The target was a putative pre-16S rRNA nuclease from Bacillota. Its binding site combined a largely helical face, carrying both charged and hydrophobic side chains, with a neighbouring loop and strand.

Target sequence: MRIMGLDYGTKTVGVAISDALGLTAQGIETIQRKEENKLRRTLARIEELVSEYEVEKIVLGFPKHMNNDIGERAEKSLEFRDMLARRTGLEVIMWDERLTTVEAERTLIESNVRRENRKKYIDKIAAIFILQGYLDSVYLQRQTGQGK

The binder was a 126-residue nanobody with this starting sequence: QVQLVESGGGLVQPGGSLRLSCAASGFSSVGGILHTMGWFRQAPGQGLEAVAAIRLIRPFIYYADSVKGRFTISRDNSKNTLYLQMNSLRAEDTAVYYCAAFFIFLDDDKPDEWYWGQGTLVTVSS

Residues are numbered sequentially along each chain, not by an antibody scheme. All structures and binding changes were computed from models of the interface, not measured. Each trial made one or two swaps in the baseline, the best design up to that point, and was compared with it.

## Trial 1: D107S

In silico, the CDR3 swap D107S improved affinity over the starting design. The aspartate had hydrogen-bonded to target Y121, whereas serine only grazed target Y121 and K124. The contacts did not explain the gain, although a neutral side chain may have been cheaper to withdraw from water. S107 was carried forward.

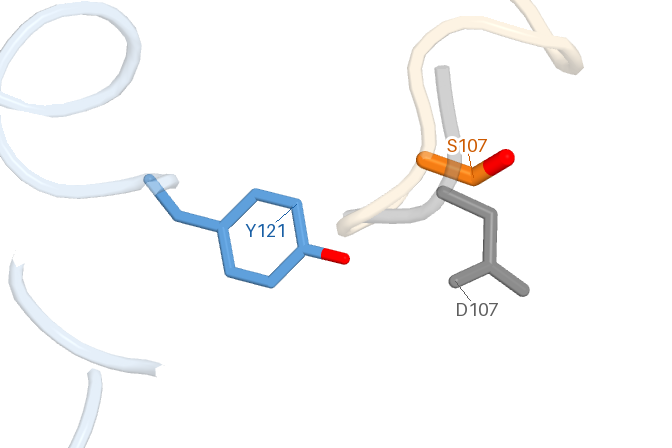
D107S beside target Y121, with the old side chain in gray, the new one in orange and the target in blue. Only one of the repeated predictions is pictured each time, with dashes for its possible hydrogen bonds; the text goes by what most predictions agree on, which may be fewer bonds.

## Trial 2: I57N

With I57N in CDR2, the nanobody was expected to bind more tightly than the baseline. Isoleucine had rested against target F129; asparagine instead made a backbone hydrogen bond to target R106. Nearby, binder R55 gained a hydrogen bond to the backbone of target L23, and binder R58 gained a salt bridge to target D136 while losing its packing on target E103. The loop may have settled into a better polar network. N57 joined the baseline.

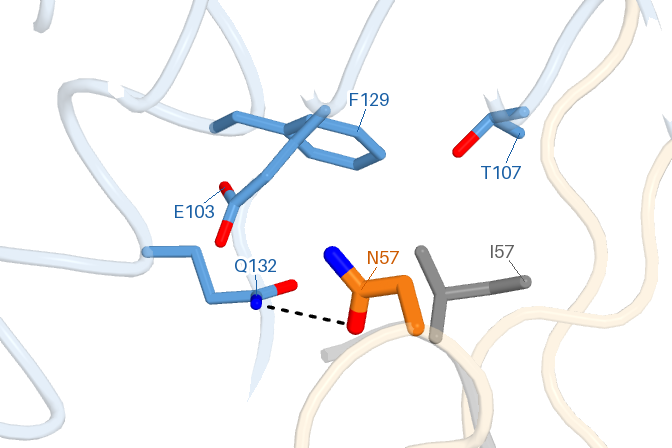
I57N with target E103, T107, F129 and Q132.

## Trial 3: R55S and K110E

For R55S in CDR2 with K110E in CDR3, the predicted outcome was a large loss of affinity. Binder R55 had engaged the target three ways: a salt bridge to D136, packing on Q132 and a hydrogen bond to the L23 backbone. Binder K110 had held no stable contact. The variant could not be placed reliably on the target. Serine's lack of reach and charge was a plausible cause, but the two swaps were not separated, and neither was kept.

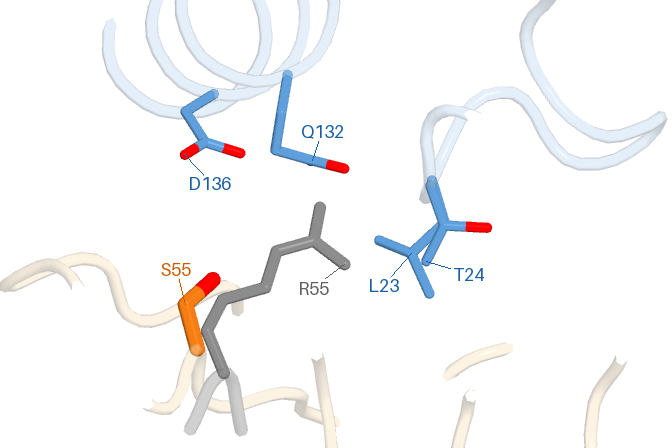
R55S with target L23, T24, Q132 and D136.

## Trial 4: R55A and R58N

Engineered into CDR2, R55A and R58N greatly loosened modelled binding. Both arginines had formed salt bridges with target D136, and binder R58 had also paired with target E103. No dependable bound structure emerged, which suggested that this acidic patch needed positive partners. The baseline stood.

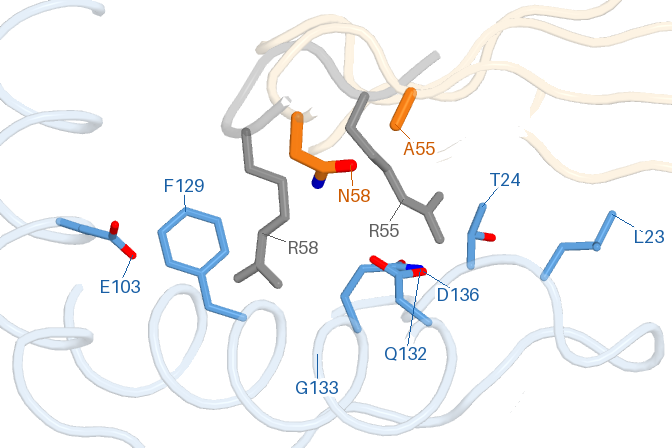
R55A and R58N among target residues including L23, E103, Q132 and D136.

## Trial 5: F105I and D112T

Computed affinity rose with the CDR3 swaps F105I and D112T. Binder position 105 lost its backbone hydrogen bond to target K124, while threonine kept the aspartate's packing on target Q26 and its bond to the target G27 backbone. Those contacts evidently required no negative charge. Elsewhere, binder N57 gained a hydrogen bond to target E103, binder P111 settled against target G27, and binder W114 left target L23. Neither swap could be credited alone, and both were carried forward.

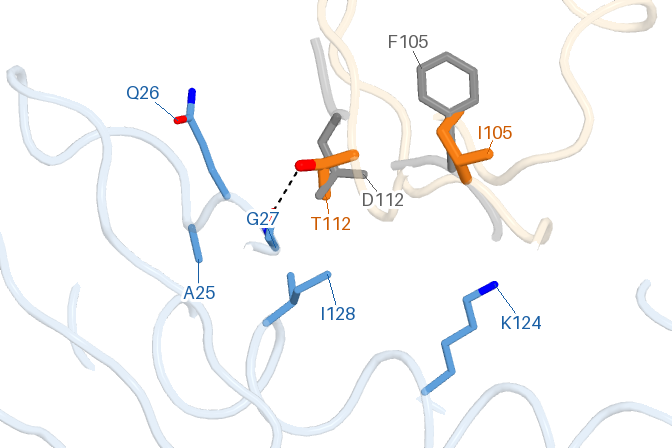
F105I and D112T with target A25, Q26, G27, K124 and I128.

## Trial 6: R55H and R58M

The variant with R55H and R58M in CDR2 was expected to bind far more weakly than the baseline. The arginines had bridged to target D136 and E103, and without them the model found no convincing binding orientation. Histidine and methionine offered considerable bulk but little or no charge, so filling space was apparently not enough. Both swaps were discarded.

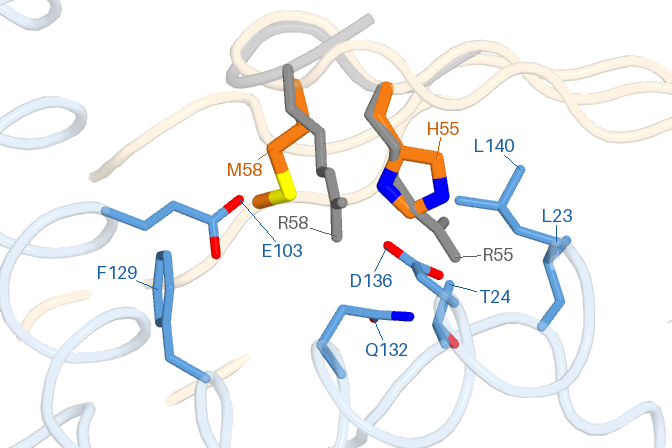
R55H and R58M, laid onto the earlier design's pose, near target L23, E103, Q132 and D136.

## Trial 7: L34P and K110E

The prediction for L34P in CDR1 with K110E in CDR3 was a loss of affinity. Neither position touched the target consistently, before or after. Yet binder N57 lost its bond to target E103, and binder P111 and T112 lost their contacts with target G27, although binder W114 regained target L23. Proline's restricted backbone or the reversed charge might have shifted the loops indirectly. The baseline was unchanged.

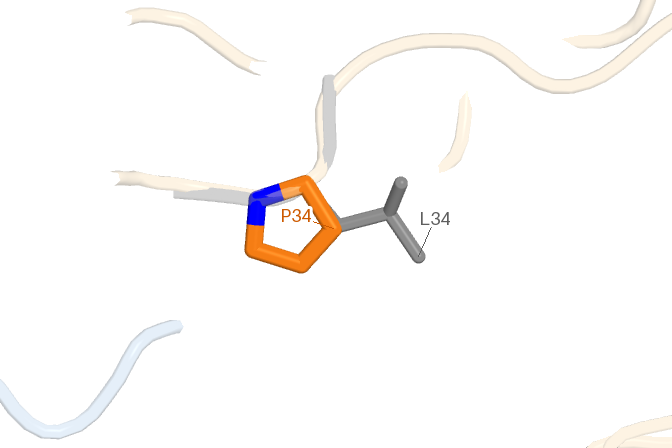
L34P, with no target residue close enough to be drawn.

## Trial 8: I104M and P111Y

Introduced together into CDR3, I104M and P111Y tightened predicted binding. Methionine covered the same hydrophobic patch as isoleucine, formed by target I125, I128 and F129. Proline had touched only target G27, but tyrosine lay along target G27, I28, E29 and K124 and hydrogen-bonded to both the backbone and side chain of target T30. Its broad ring and polar tip seemed well suited to this strand.

The backbones of binder I105 and K110 also gained bonds to target K124, which lost a salt bridge with binder D108. The contacts pointed to tyrosine, though this trial did not isolate it. Both swaps entered the baseline.

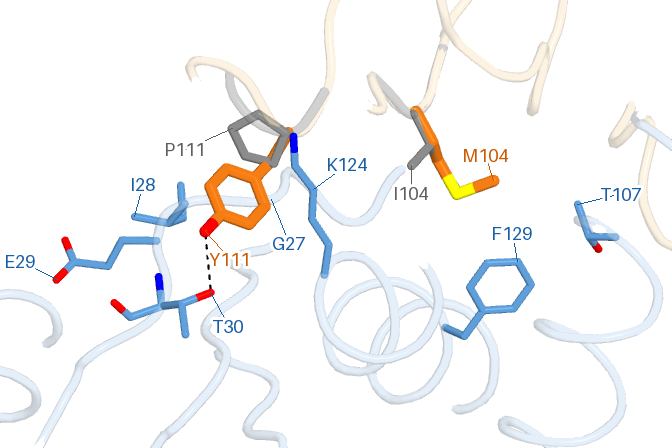
I104M and P111Y with target residues including G27, I28, E29, T30, K124 and F129.

## Trial 9: L106G and Y111F

In silico, affinity declined with L106G and Y111F in CDR3. Glycine gave up the leucine's packing on target Y121 and made a backbone hydrogen bond to target Q26. Phenylalanine, lacking a hydroxyl, lost the bonds to target T30 and lay against target I17, Q26, I28 and Y53. Both binder backbone bonds to target K124 also disappeared. The loop appeared to have moved, perhaps through added flexibility, the missing hydroxyl or both. Neither swap was kept.

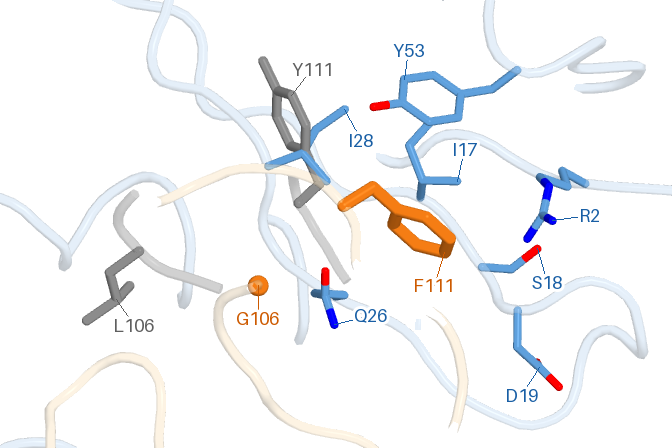
L106G and Y111F, with the old binder laid onto the new pose, near target I17, Q26, I28 and Y53.

## Trial 10: R58N

The single CDR2 swap R58N was expected to weaken binding. Asparagine could still hydrogen-bond to target E103, but the arginine's salt bridges to target E103 and D136 were gone. A short neutral amide seemed only a partial substitute. The loss was milder than in trial 4, hinting that R55A had added damage there, although the baselines differed. R58 stayed.

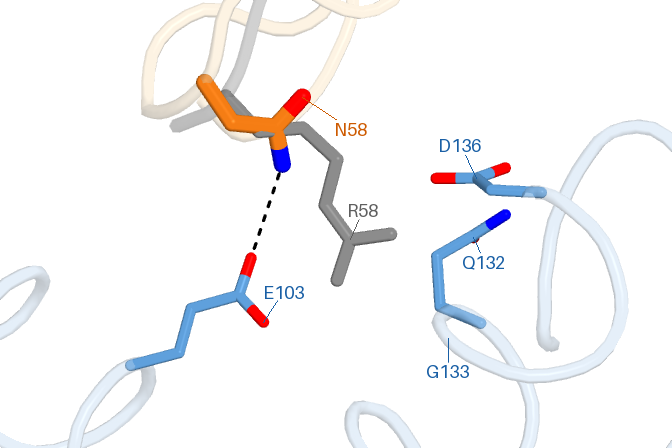
R58N with target E103, Q132, G133 and D136.

## Trial 11: F60H

For F60H in CDR2, the model predicted a large loss of affinity. Histidine kept the phenylalanine's contacts with target D136 and Y139 but not with target L140. Binder A53 also lost its packing on target L23, binder R55 its bond to that residue's backbone, and binder R58 its bridge to target D136. A nonpolar ring probably suited the leucine better and helped seat the rest of CDR2. F60 was retained.

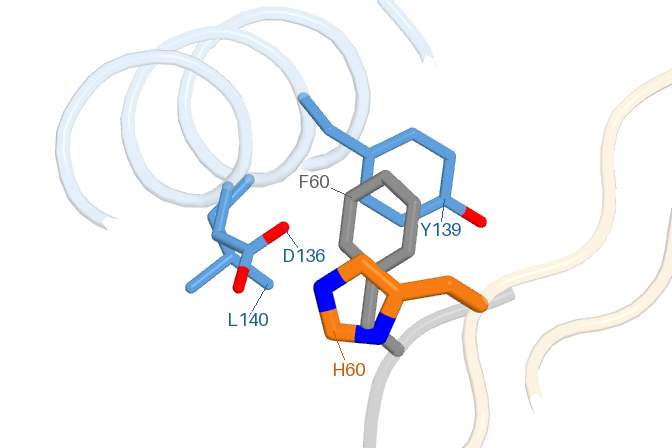
F60H with target D136, Y139 and L140.

## Trial 12: L106E

Placed in CDR3 of the baseline, L106E sharply loosened computed binding. Leucine had leaned on the ring of target Y121, whereas glutamate found no lasting partner. Exchanging a hydrophobic contact for an unpaired charge was the likely cost, and the swap was dropped.

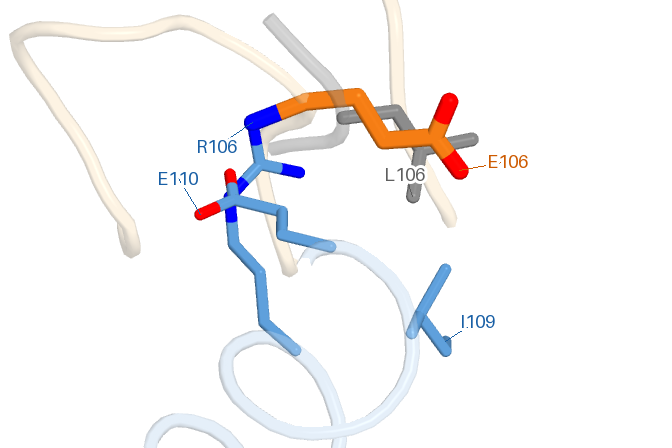
L106E, with the old binder laid onto the new pose, near target R106, I109 and E110.

## Trial 13: L106V

Modelled affinity fell with L106V in CDR3. Valine did not maintain the contact with target Y121. Binder I105 moved onto target Y121 and I125 but lost its backbone bond to target K124, and binder M104 slipped off target I125 and I128. Since valine fared better than glutamate but worse than leucine, both hydrophobicity and length seemed to matter. L106 remained.

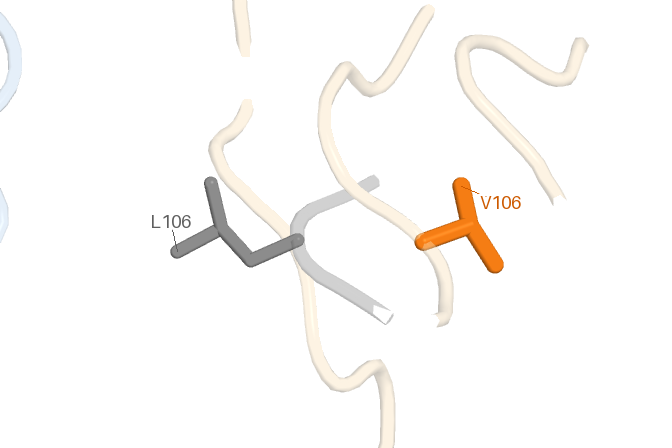
L106V, with the old binder laid onto the new pose and no target residue near enough to be drawn.

## Trial 14: S107I

With S107I in CDR3, binding was expected to be much weaker than in the baseline. Serine had only brushed target K124, and isoleucine only brushed target Y121. The losses lay elsewhere: binder K110 no longer bonded to target K124, binder Y111 left target E29, and the binder's framework residue F40 left target L23. Serine had now outranked both aspartate and isoleucine, suggesting that a small, neutral residue best suited the loop's shape. S107 was kept.

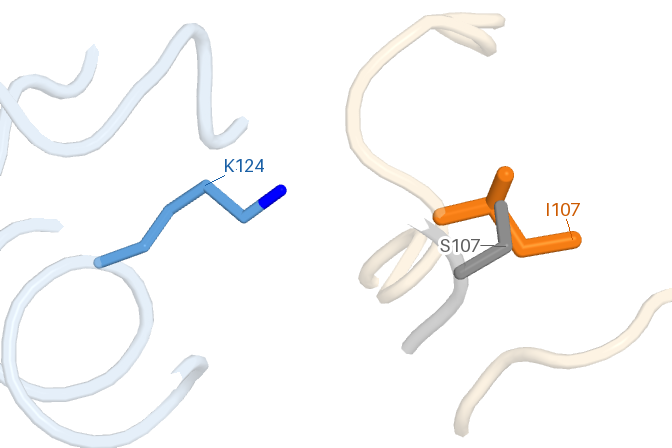
S107I beside target K124.

## Trial 15: K110E

The predicted outcome of K110E alone was a loss of affinity. This CDR3 position kept its backbone hydrogen bond to target K124, but binder I105 lost its own. Meanwhile, binder L106 gained a backbone bond to target Y121, and binder D108 a salt bridge to target K120. These mixed changes gave no clear explanation. The baseline kept its lysine.

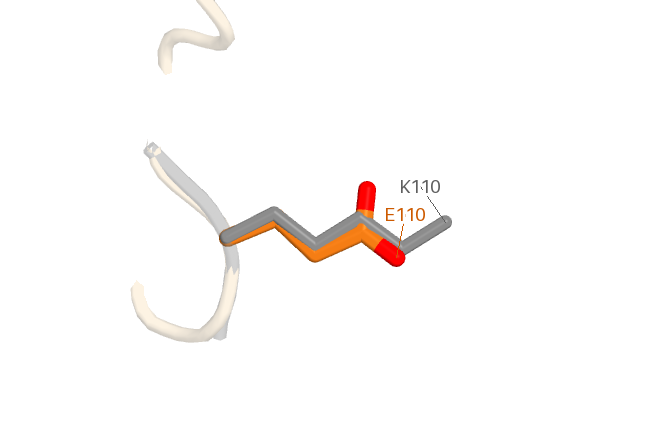
K110E, with no target residue within drawing distance.

## Trial 16: D108E

Built into CDR3, D108E left predicted binding about the same. Aspartate had made only glancing contact with target K124, while glutamate bonded to it through the binder backbone. The swap conserved the charge, and the added length appeared to be tolerated without net benefit. It was not carried forward.

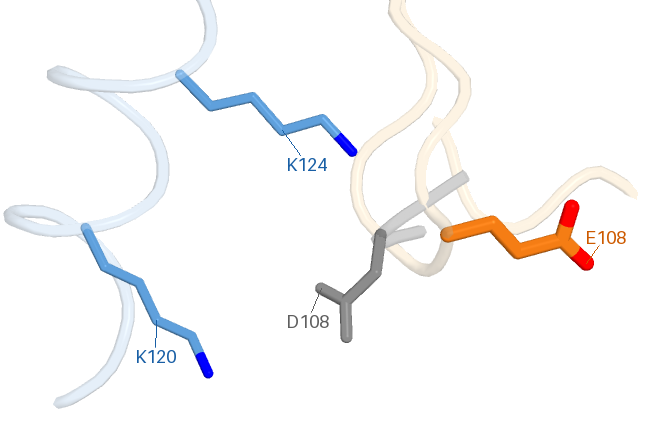
D108E with target K120 and K124.

## Trial 17: K110E and Y111P

In silico, the CDR3 swaps K110E and Y111P lowered affinity greatly. Neither new residue held a stable contact, so the tyrosine's grip on the target strand from G27 to T30 vanished, as did the bond from binder position 110 to target K124. Binder T112 also left target I128. Because K110E alone had cost less on the same baseline, losing the tyrosine probably caused the further decline. Both swaps were rejected.

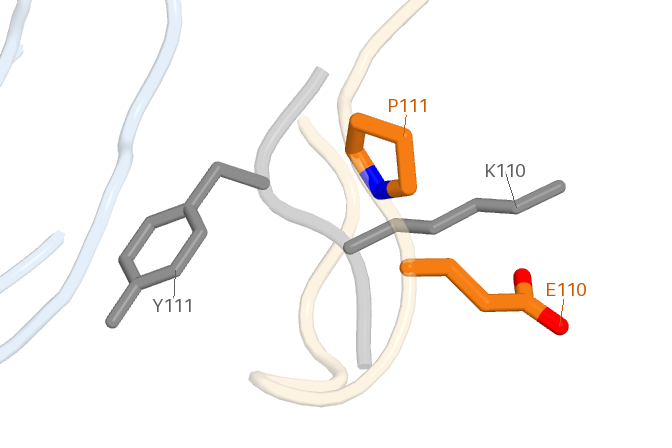
K110E and Y111P, with the old binder laid onto the new pose and no target residue close enough to appear.

## Trial 18: I105F and T112D

Restoring two starting CDR3 residues through I105F and T112D was expected to weaken binding greatly. Phenylalanine lost the backbone bond to target K124, and aspartate kept the bond to target G27 but not the threonine's packing on target I128. Binder K110 also lost its bond to target K124, and binder Y111 its packing on target G27 and I28. New contacts from binder F40 and W114 to target L21 and L23, respectively, did not compensate. As a pair, the two β-branched residues may have supported the loop's fit, and both stayed.

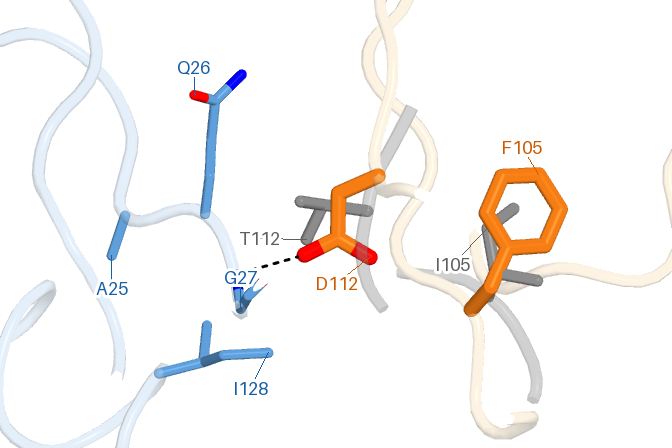
I105F and T112D with target A25, Q26, G27 and I128.

## The resulting design

The best design was the baseline established in trial 8. It carried I57N, I104M, F105I, D107S, P111Y and D112T, had a confidently modelled interface, and was predicted to bind far better than the start.

Final sequence: QVQLVESGGGLVQPGGSLRLSCAASGFSSVGGILHTMGWFRQAPGQGLEAVAAIRLNRPFIYYADSVKGRFTISRDNSKNTLYLQMNSLRAEDTAVYYCAAFFMILSDDKYTEWYWGQGTLVTVSS

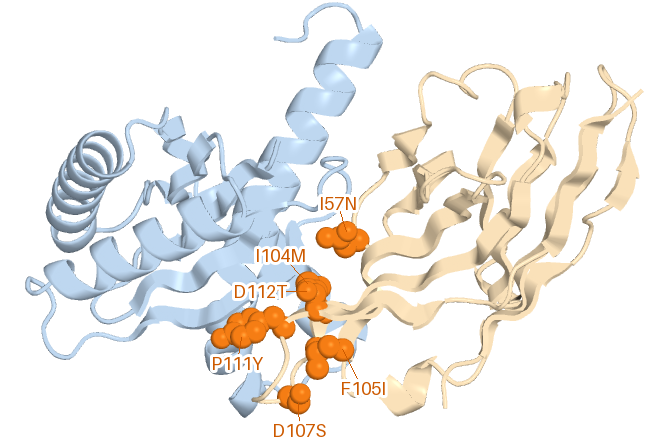
The whole final complex, with the target in pale blue, the binder in pale orange and the side chains that differ from the start as orange spheres.

In the binder's CDR2, the predictions favored long, positive side chains at 55 and 58, facing the acidic patch of target D136 and E103. They also favored a nonpolar aromatic ring at 60, against target Y139 and L140, and asparagine over isoleucine at 57.

In CDR3, they favored tyrosine at 111 to cover the target strand and bond to its T30, leucine at 106 to reach target Y121, and a small, neutral residue at 107. Isoleucine at 105 and threonine at 112 were preferred as a pair. Both hydrophobic residues tried at 104 covered target I125, I128 and F129, and position 108 accepted either acidic residue.

The changes to avoid, by these predictions, were removing the binder's CDR2 arginines, making its ring at 60 polar, shortening or charging 106, adding bulk at 107 and reversing the charge at 110. Several losses accompanied disturbed backbone bonds to target K124, so the models appeared to reward the shape of CDR3 as well as the side chains that touched the target.